Tuning a minibinder against a DUF924 family protein

The starting design is a 74-residue minibinder that rests its first and third helices against a DUF924 family protein from Salinivibrio kushneri.

Target sequence: MTALCKAGLAKGDDQALTPLQRVFFYLPLEHAEEETDQEEALFRFDQLRQQVSGEATAWYQQCFDYAHQHYDIIATFGRFPHRNAVMGRLSTPEERLWLSETDQHFGQG

Starting design: SIARFLRRQVERYQRQAADDPVISRILQEAASVVDRIAAVEDGDDDDAEARLLALLTELLPVYPRVYDQGHRFQ

This is the structural model for those sequences.
């Protein structure tokens, strides 16, 4: 899913989209376990929140804050600890503590 | 329209998921929210933008559940 987004970005496919469509176009990047993909997502969501105006501004700010939260996780651990179980990865003590203290369980379902 | 864009995205993900029942169920949930988004887009209500943003907010956490299941098994 991330590869399709990156291929589309290389072709400029996002440039014809509305800001709202771009939010969902960029989502795969903020969910990648790669720091460079997280940096790209954060950059794109930052651009979106600066480009929009009016009553939707708060909504785009929330999208940027969400992207920032994902970036911070990858900057801290290099991966998403909530995926460790489904991926058969052992959690470090630091990841176990983080998991026990946070509601950021994006896909425990 | 945003509903049409999202429908195409969900359908693309459904093709990539093939016969995975976990991902397919999550994508059916996403498709249901997209149907509700389409209904709001077709309406004339004064609060249509707020209702649209609320539904999009409801949809946002559904996508991570797909990425958590599919991204790492390849």
């Amino acid at each position: 899913m991330t590869a399709l987004c990156k291929a589309g970005l290389a072709k400029g496919d996002d440039q014809a989209l509305t800001p709202l469509q771009r939010v969902f176009f960029y989502l795969p990047l903020e969910h990648a376990e790669e720091e460079t993909d997280q940096e790209e997502a954060l950059f794109r969501f930052d651009q979106l929140r600066q480009q929009v105006s009016g009553e939707a501004t708060a909504w785009y700010q929330q999208c940027f804050d969400y992207a920032h939260q994902h970036y911070d996780i990858i900057a801290t651990f290099g991966r998403f600890p909530h995926r460790n179980a489904v991926m058969g990865r052992l959690s470090t003590p630091e990841e176990r503590l983080w998991l026990s203290e946070t509601d950021q369980h994006f896909g425990q379902g | 329209s945003i509903a049409r864009f999202l429908r195409r995205q969900v359908e693309r993900y459904q093709r990539q998921a093939a016969d995975d029942p976990v991902i397919s169920r999550i994508l059916q949930e996403a498709a249901s929210v997209v149907d509700r988004i389409a209904a709001v887009e077709d309406g004339d209500d004064d609060d249509a933008e707020a209702r649209l943003l609320a539904l999009l907010t409801e949809l946002l956490p559904v996508y991570p559940r797909v990425y958590d299941q599919g991204h790492r098994f390849q």

Both helices meet a hydrophobic patch around target F24, with helix 3 also covering target W59. Farther along, binder D68 forms a salt bridge with target R83. All structures and binding changes here are computed, not measured. Each round alters the current lead, the best binder so far.

Q: Binder L53 packs against target A56 and W59, while loop residue F73 has no steady contact. Where does the L53H and F73V variant stand against the start?

A: Behind it in predicted binding. H53 keeps both contacts and V73 makes none. Histidine may be too polar for this patch, though the two substitutions are not separated.

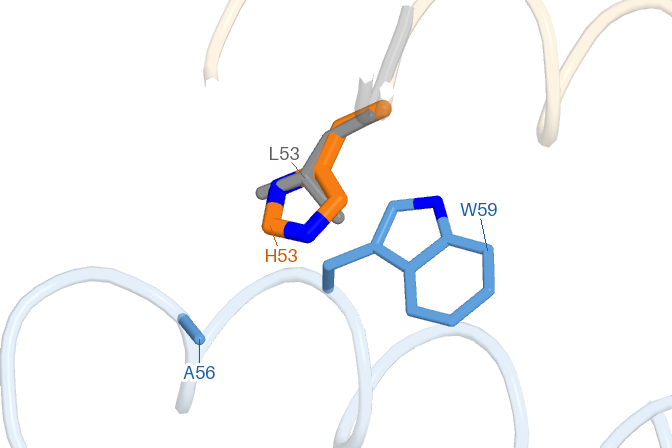
L53H beside target A56 and W59, with the old side chain gray, the new one orange and the target blue. Throughout, dashed lines are the polar contacts of just the one model drawn; a bond that most other predictions lack is treated as absent in the text.

Q: Binder Q16 grazes target M1 and L4, and binder L56 sits against target L20, F24 and W59. Are Q16M and L56P together enhancing, neutral or detrimental?

A: Strongly detrimental to predicted affinity. The variant cannot be placed reliably on the target. Proline, lacking a backbone NH, probably disrupts helix 3.

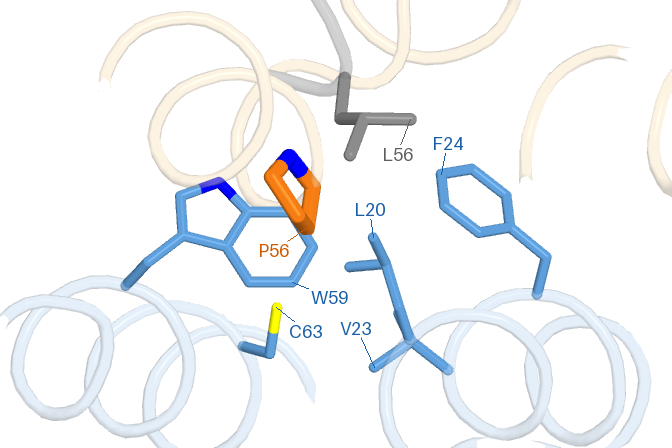
L56P laid onto the earlier pose, near target L20, F24 and W59.

Q: L56A trims that same leucine, and Q69T changes a residue that brushes target V86. Is the result a worse binder?

A: No, it is predicted to bind better and becomes the current lead. Binder A56 still touches target F24 and W59, binder L53 now reaches target L20, and binder S1 gains a backbone hydrogen bond to target Q21. T69 stays peripheral. The smaller alanine may let the helices settle more snugly.

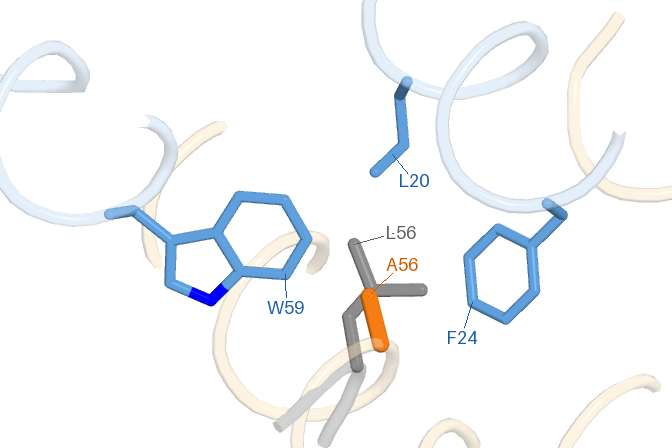
L56A with target L20, F24 and W59.

Q: Binder I2, in helix 1, lies against target L20 and Q21, while loop residue R72 has no lasting contact. Where do I2L and R72S put the design?

A: Ahead in modelled binding, so both carry forward. L2 keeps the same partners and S72 has none, so the contacts leave the gain unexplained.

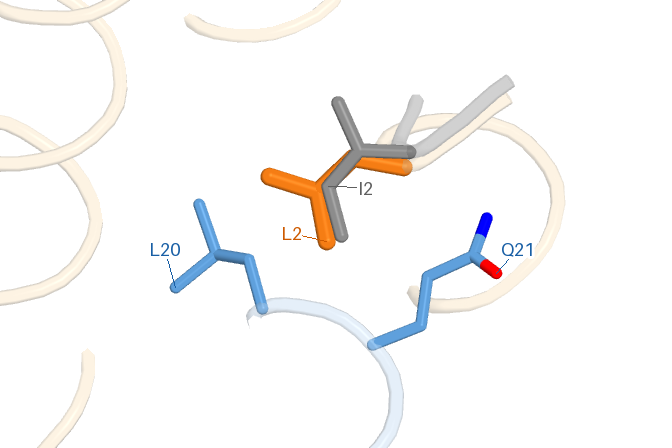
I2L with target L20 and Q21.

Q: In helix 3, P64 touches target H31, and D68 bonds with target H82 and R83. How should P64L with D68Q be classified?

A: Detrimental, by prediction. L64 shifts to target F106. Q68 touches target H82 and hydrogen-bonds to the target F106 backbone, but the salt bridge is gone, a plausible cost of removing the charge.

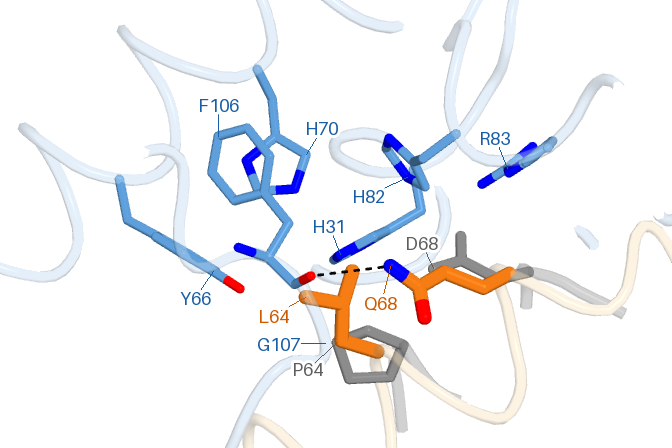
P64L and D68Q near target H31, H82, R83 and F106.

Q: Binder L53 now contacts target L20, A56 and W59. Does L53E weaken binding?

A: Yes, predicted binding falls sharply. Glutamate retains only target W59, and its charge is probably costly to bury among hydrophobic neighbors.

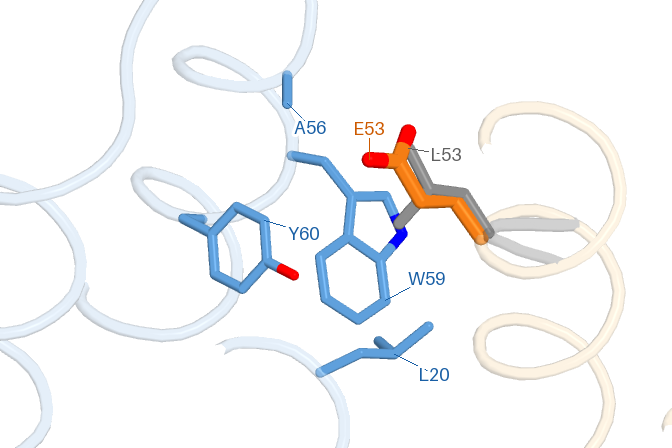
L53E with target L20, A56, W59 and Y60.

Q: Binder L60 nestles among target F24, L27 and W59, and binder F73 now holds target M1 through packing and a backbone hydrogen bond. Where does L60Q with F73I stand?

A: Far behind the current lead, as modelled. Q60 loses target L27, and I73 touches target M1 without the hydrogen bond. A polar amide in the hydrophobic center is the likelier cause, though either substitution could contribute.

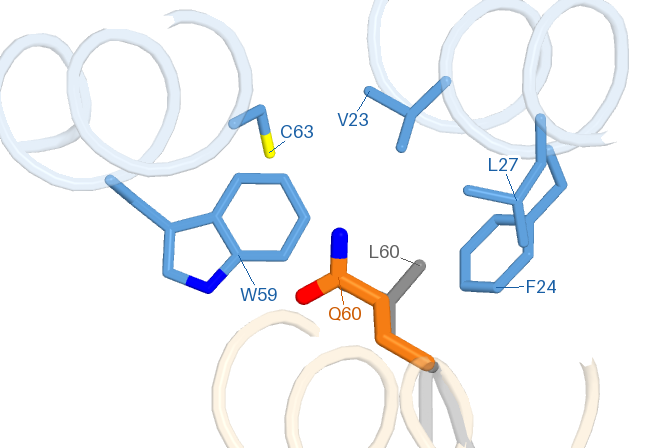
L60Q among target F24, L27 and W59.

Q: Binder L52, in helix 3, only skims target L20. Is L52K enhancing, neutral or detrimental?

A: Neutral for computed affinity, so the current lead stays. Lysine skims the same residue and can probably keep its charge in water. Binder Q9 and Y63 lose contact with target F24 at no evident cost.

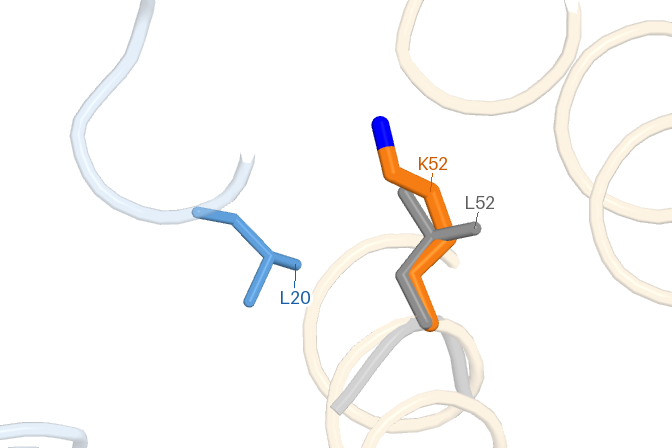
L52K beside target L20.

Q: Binder R12 leans on target L4, and binder L53 on target L20, A56 and W59. Do R12K and L53F make a worse binder?

A: Yes, binding is expected to weaken. F53 adds target Y60 to its contacts, while K12 hardly reaches target L4. The ring may be too bulky, or the arginine's packing may be missed.

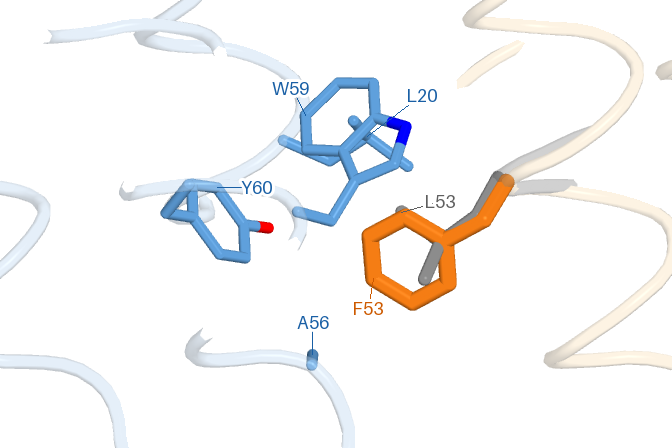
L53F with target L20, A56, W59 and Y60.

Q: In helix 1, L6 meets target F24 and Y13 grazes target P28. How does L6Q with Y13M compare with the current lead?

A: Level in predicted binding, and neither is kept. Q6 still meets target F24 and M13 reaches target M1. New packing may offset the loss of binder Q9's hydrogen bond.

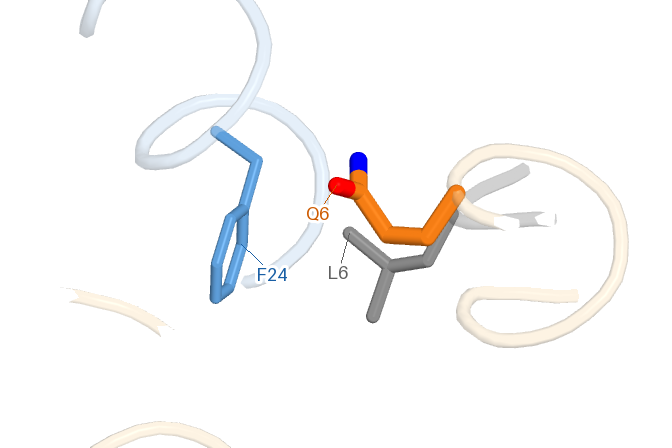
L6Q beside target F24.

Q: Binder L2 touches target L20 and Q21, and binder F5 covers target L17, Q21 and F25. What is the effect of L2F with F5T?

A: Neutral, as computed, leaving the current lead in place. T5 trades the ring's packing for a hydrogen bond to target Q21, while F2 adds target F24. One ring may be compensating for the other.

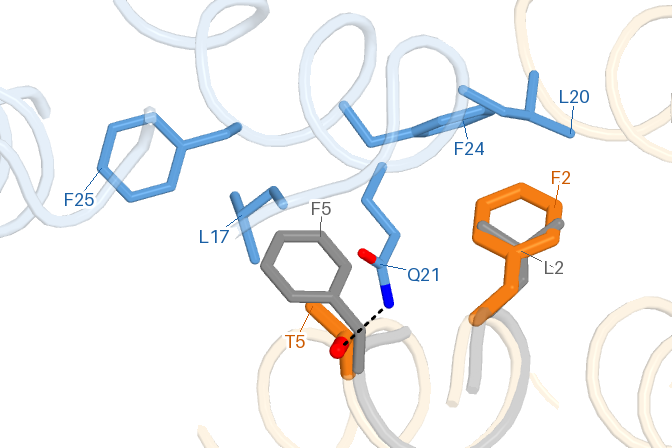
L2F and F5T with target L17, L20, Q21, F24 and F25.

Q: Binder P64 rests on target H31, and binder D68 pairs with target H82 and R83. Is binding worse after P64R and D68S?

A: Yes, in the prediction. R64 gains a salt bridge to target E30 and packs against target H31 and Y66, while S68 bonds to the target F106 backbone. These additions seem not to make up for the aspartate's lost interactions.

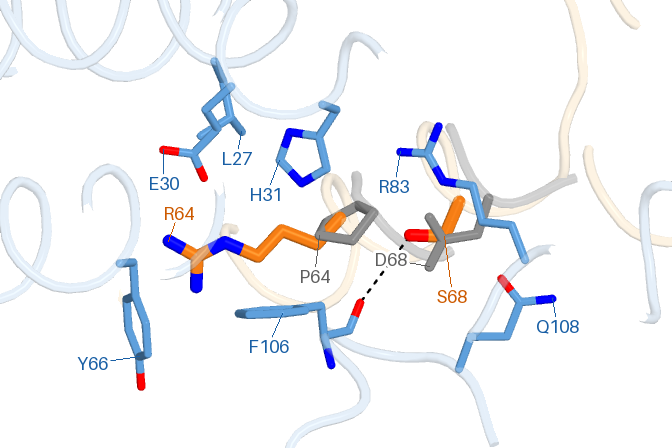
P64R and D68S near target E30, H31, Y66, R83 and F106.

Q: This round, P64A alone replaces the proline touching target H31. Where does it stand?

A: Ahead in predicted binding, and it becomes the current lead. Alanine makes only glancing contact with target H31, so the benefit probably lies in a more regular helix 3, with D68 still present.

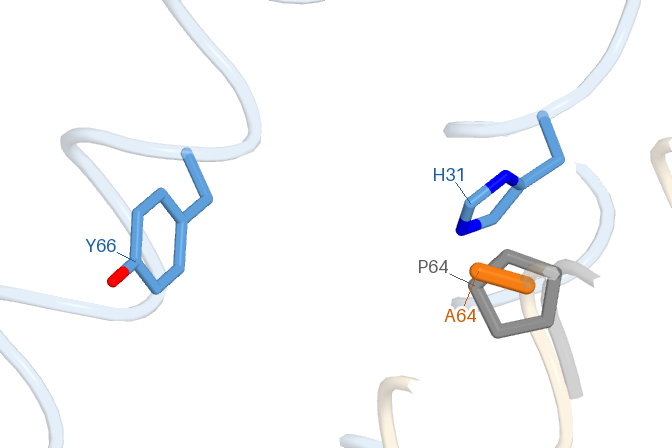
P64A with target H31 and Y66.

Q: Binder E49, in helix 3, just brushes target A56. Does E49Q help, hurt or do neither?

A: Neither, as modelled, and it is not kept. Q49 has no steady target contact, suggesting that charge matters little at this edge.

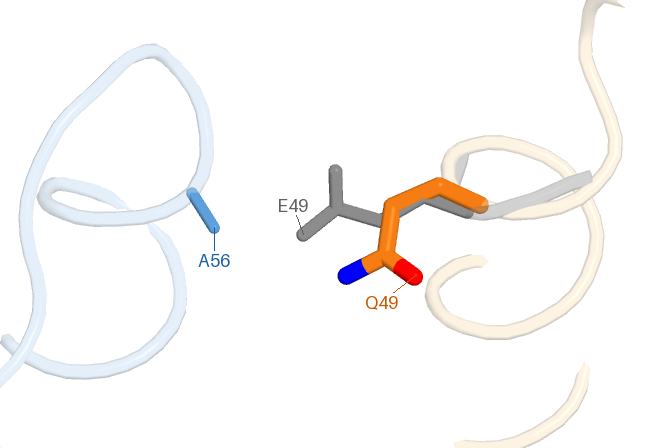
E49Q near target A56.

Q: Binder L59, in helix 3, packs against target F24. Does L59F make a worse binder?

A: Yes, a far worse one by prediction. F59 still touches target F24, but binder F5, Q9 and Y63 all lose their contacts with it. The larger ring probably crowds a closely fitted site.

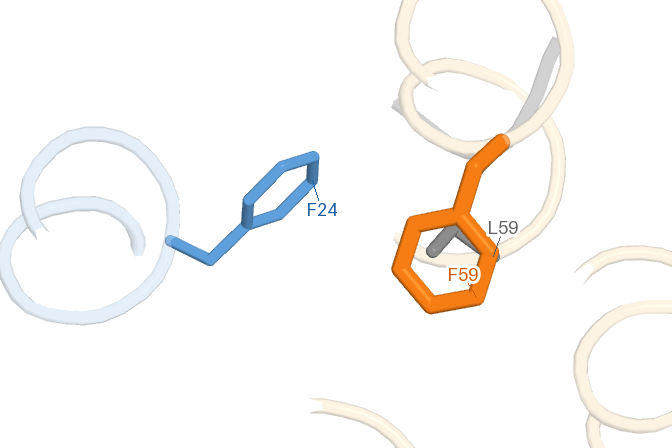
L59F beside target F24.

Q: Binder L53 contacts target L20, A56 and W59, and binder Y67 spans target M1, L27, P28 and H31. Where does L53M with Y67I land?

A: Far behind in computed binding. M53 keeps only its packing against target W59, while I67 retains all the tyrosine's partners. Isoleucine may cover them less well than a broad ring, but either substitution could be responsible.

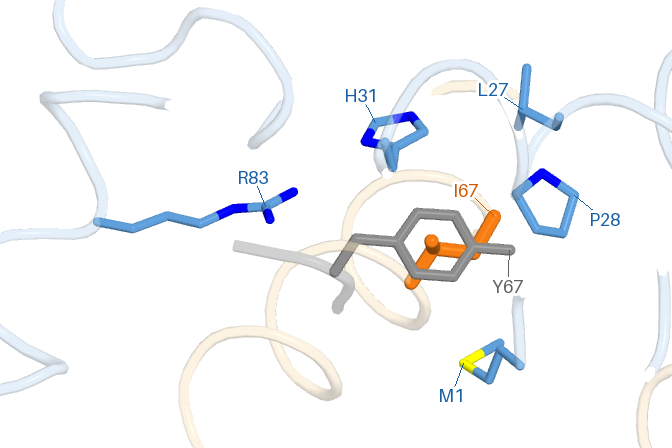
Y67I with target M1, L27, P28 and H31.

Q: Binder L2 meets target L20 and Q21, and binder A56 meets target F24 and W59. How should restoring the starting residues, through L2I and A56L, be classified?

A: Detrimental to predicted affinity. I2 keeps the same partners and L56 regains target L20, but binder L53 loses that residue and binder L60 loses target W59. Bulk at position 56 may hold its neighbors off the surface.

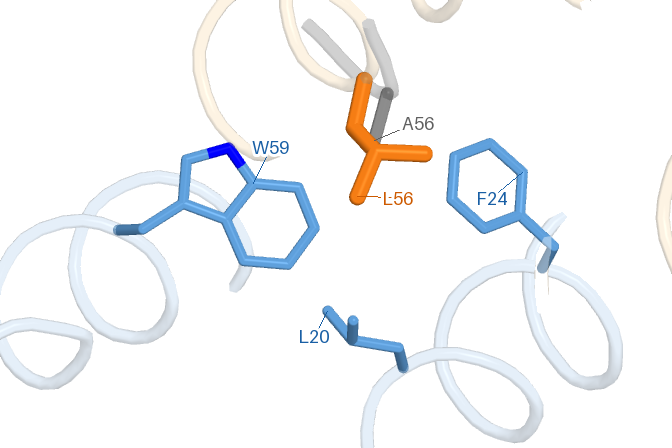
A56L with target L20, F24 and W59.

Q: Does A56Q alone, replacing the alanine against target F24 and W59, weaken binding?

A: Yes, the predicted loss is large. Q56 trades target F24 for L20, and binder L53 and L60 again lose packing. Glutamine is probably both too large and too polar here.

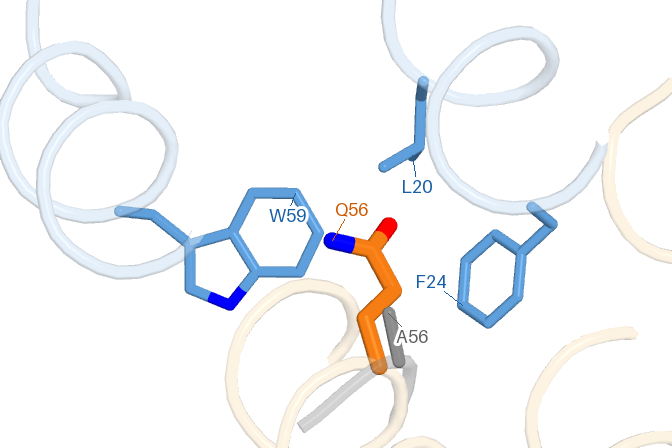
A56Q with target L20, F24 and W59.

Q: Binder L53 sits against target L20, A56 and W59, with a backbone hydrogen bond to the tryptophan. Where does L53V stand?

A: Level with the current lead in modelled binding, and it is not kept. Valine touches only target W59, so compact, nonpolar character seems to matter more here than keeping every contact.

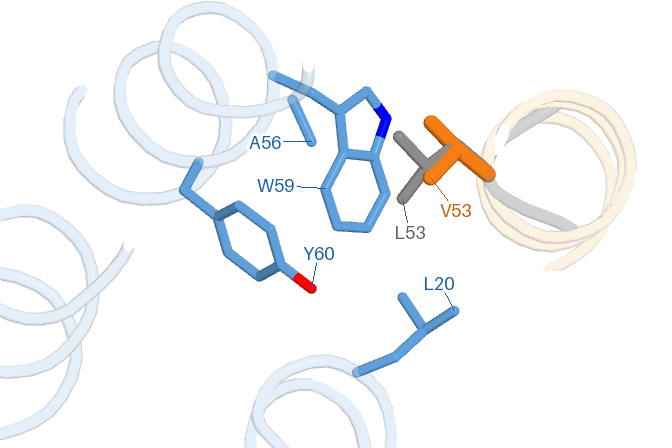
L53V with target L20, A56, W59 and Y60.

The best design overall carries I2L, L56A, P64A, Q69T and R72S. Its interface is confidently modelled, and it is predicted to bind far better than the start.

Final design: SLARFLRRQVERYQRQAADDPVISRILQEAASVVDRIAAVEDGDDDDAEARLLALATELLPVYARVYDTGHSFQ

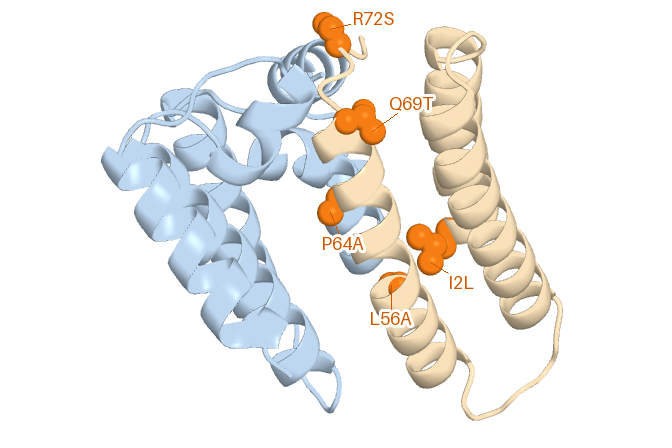
The final complex, with the target pale blue, the binder pale orange and the side chains that differ from the start as orange spheres.

The predictions favor a closely fitted nonpolar face against target L20, F24, L27 and W59. On binder helix 3, that means leucine or valine at 53, a small alanine at 56 and leucines at 59 and 60, followed by helix-friendly alanine at 64. Tyrosine at 67 and an aspartate at 68 facing target H82 and R83 also look worth keeping, although the evidence for these and for position 60 comes from paired substitutions.

Binder helix 1 contributes hydrophobic packing through L2, F5 and L6 and appears more forgiving, as do edge positions 49 and 52 on helix 3. The predictions disfavor proline within helix 3, polar or charged side chains at 53, 56 and 60, and extra bulk at 56 or 59, where the binder closes around target F24.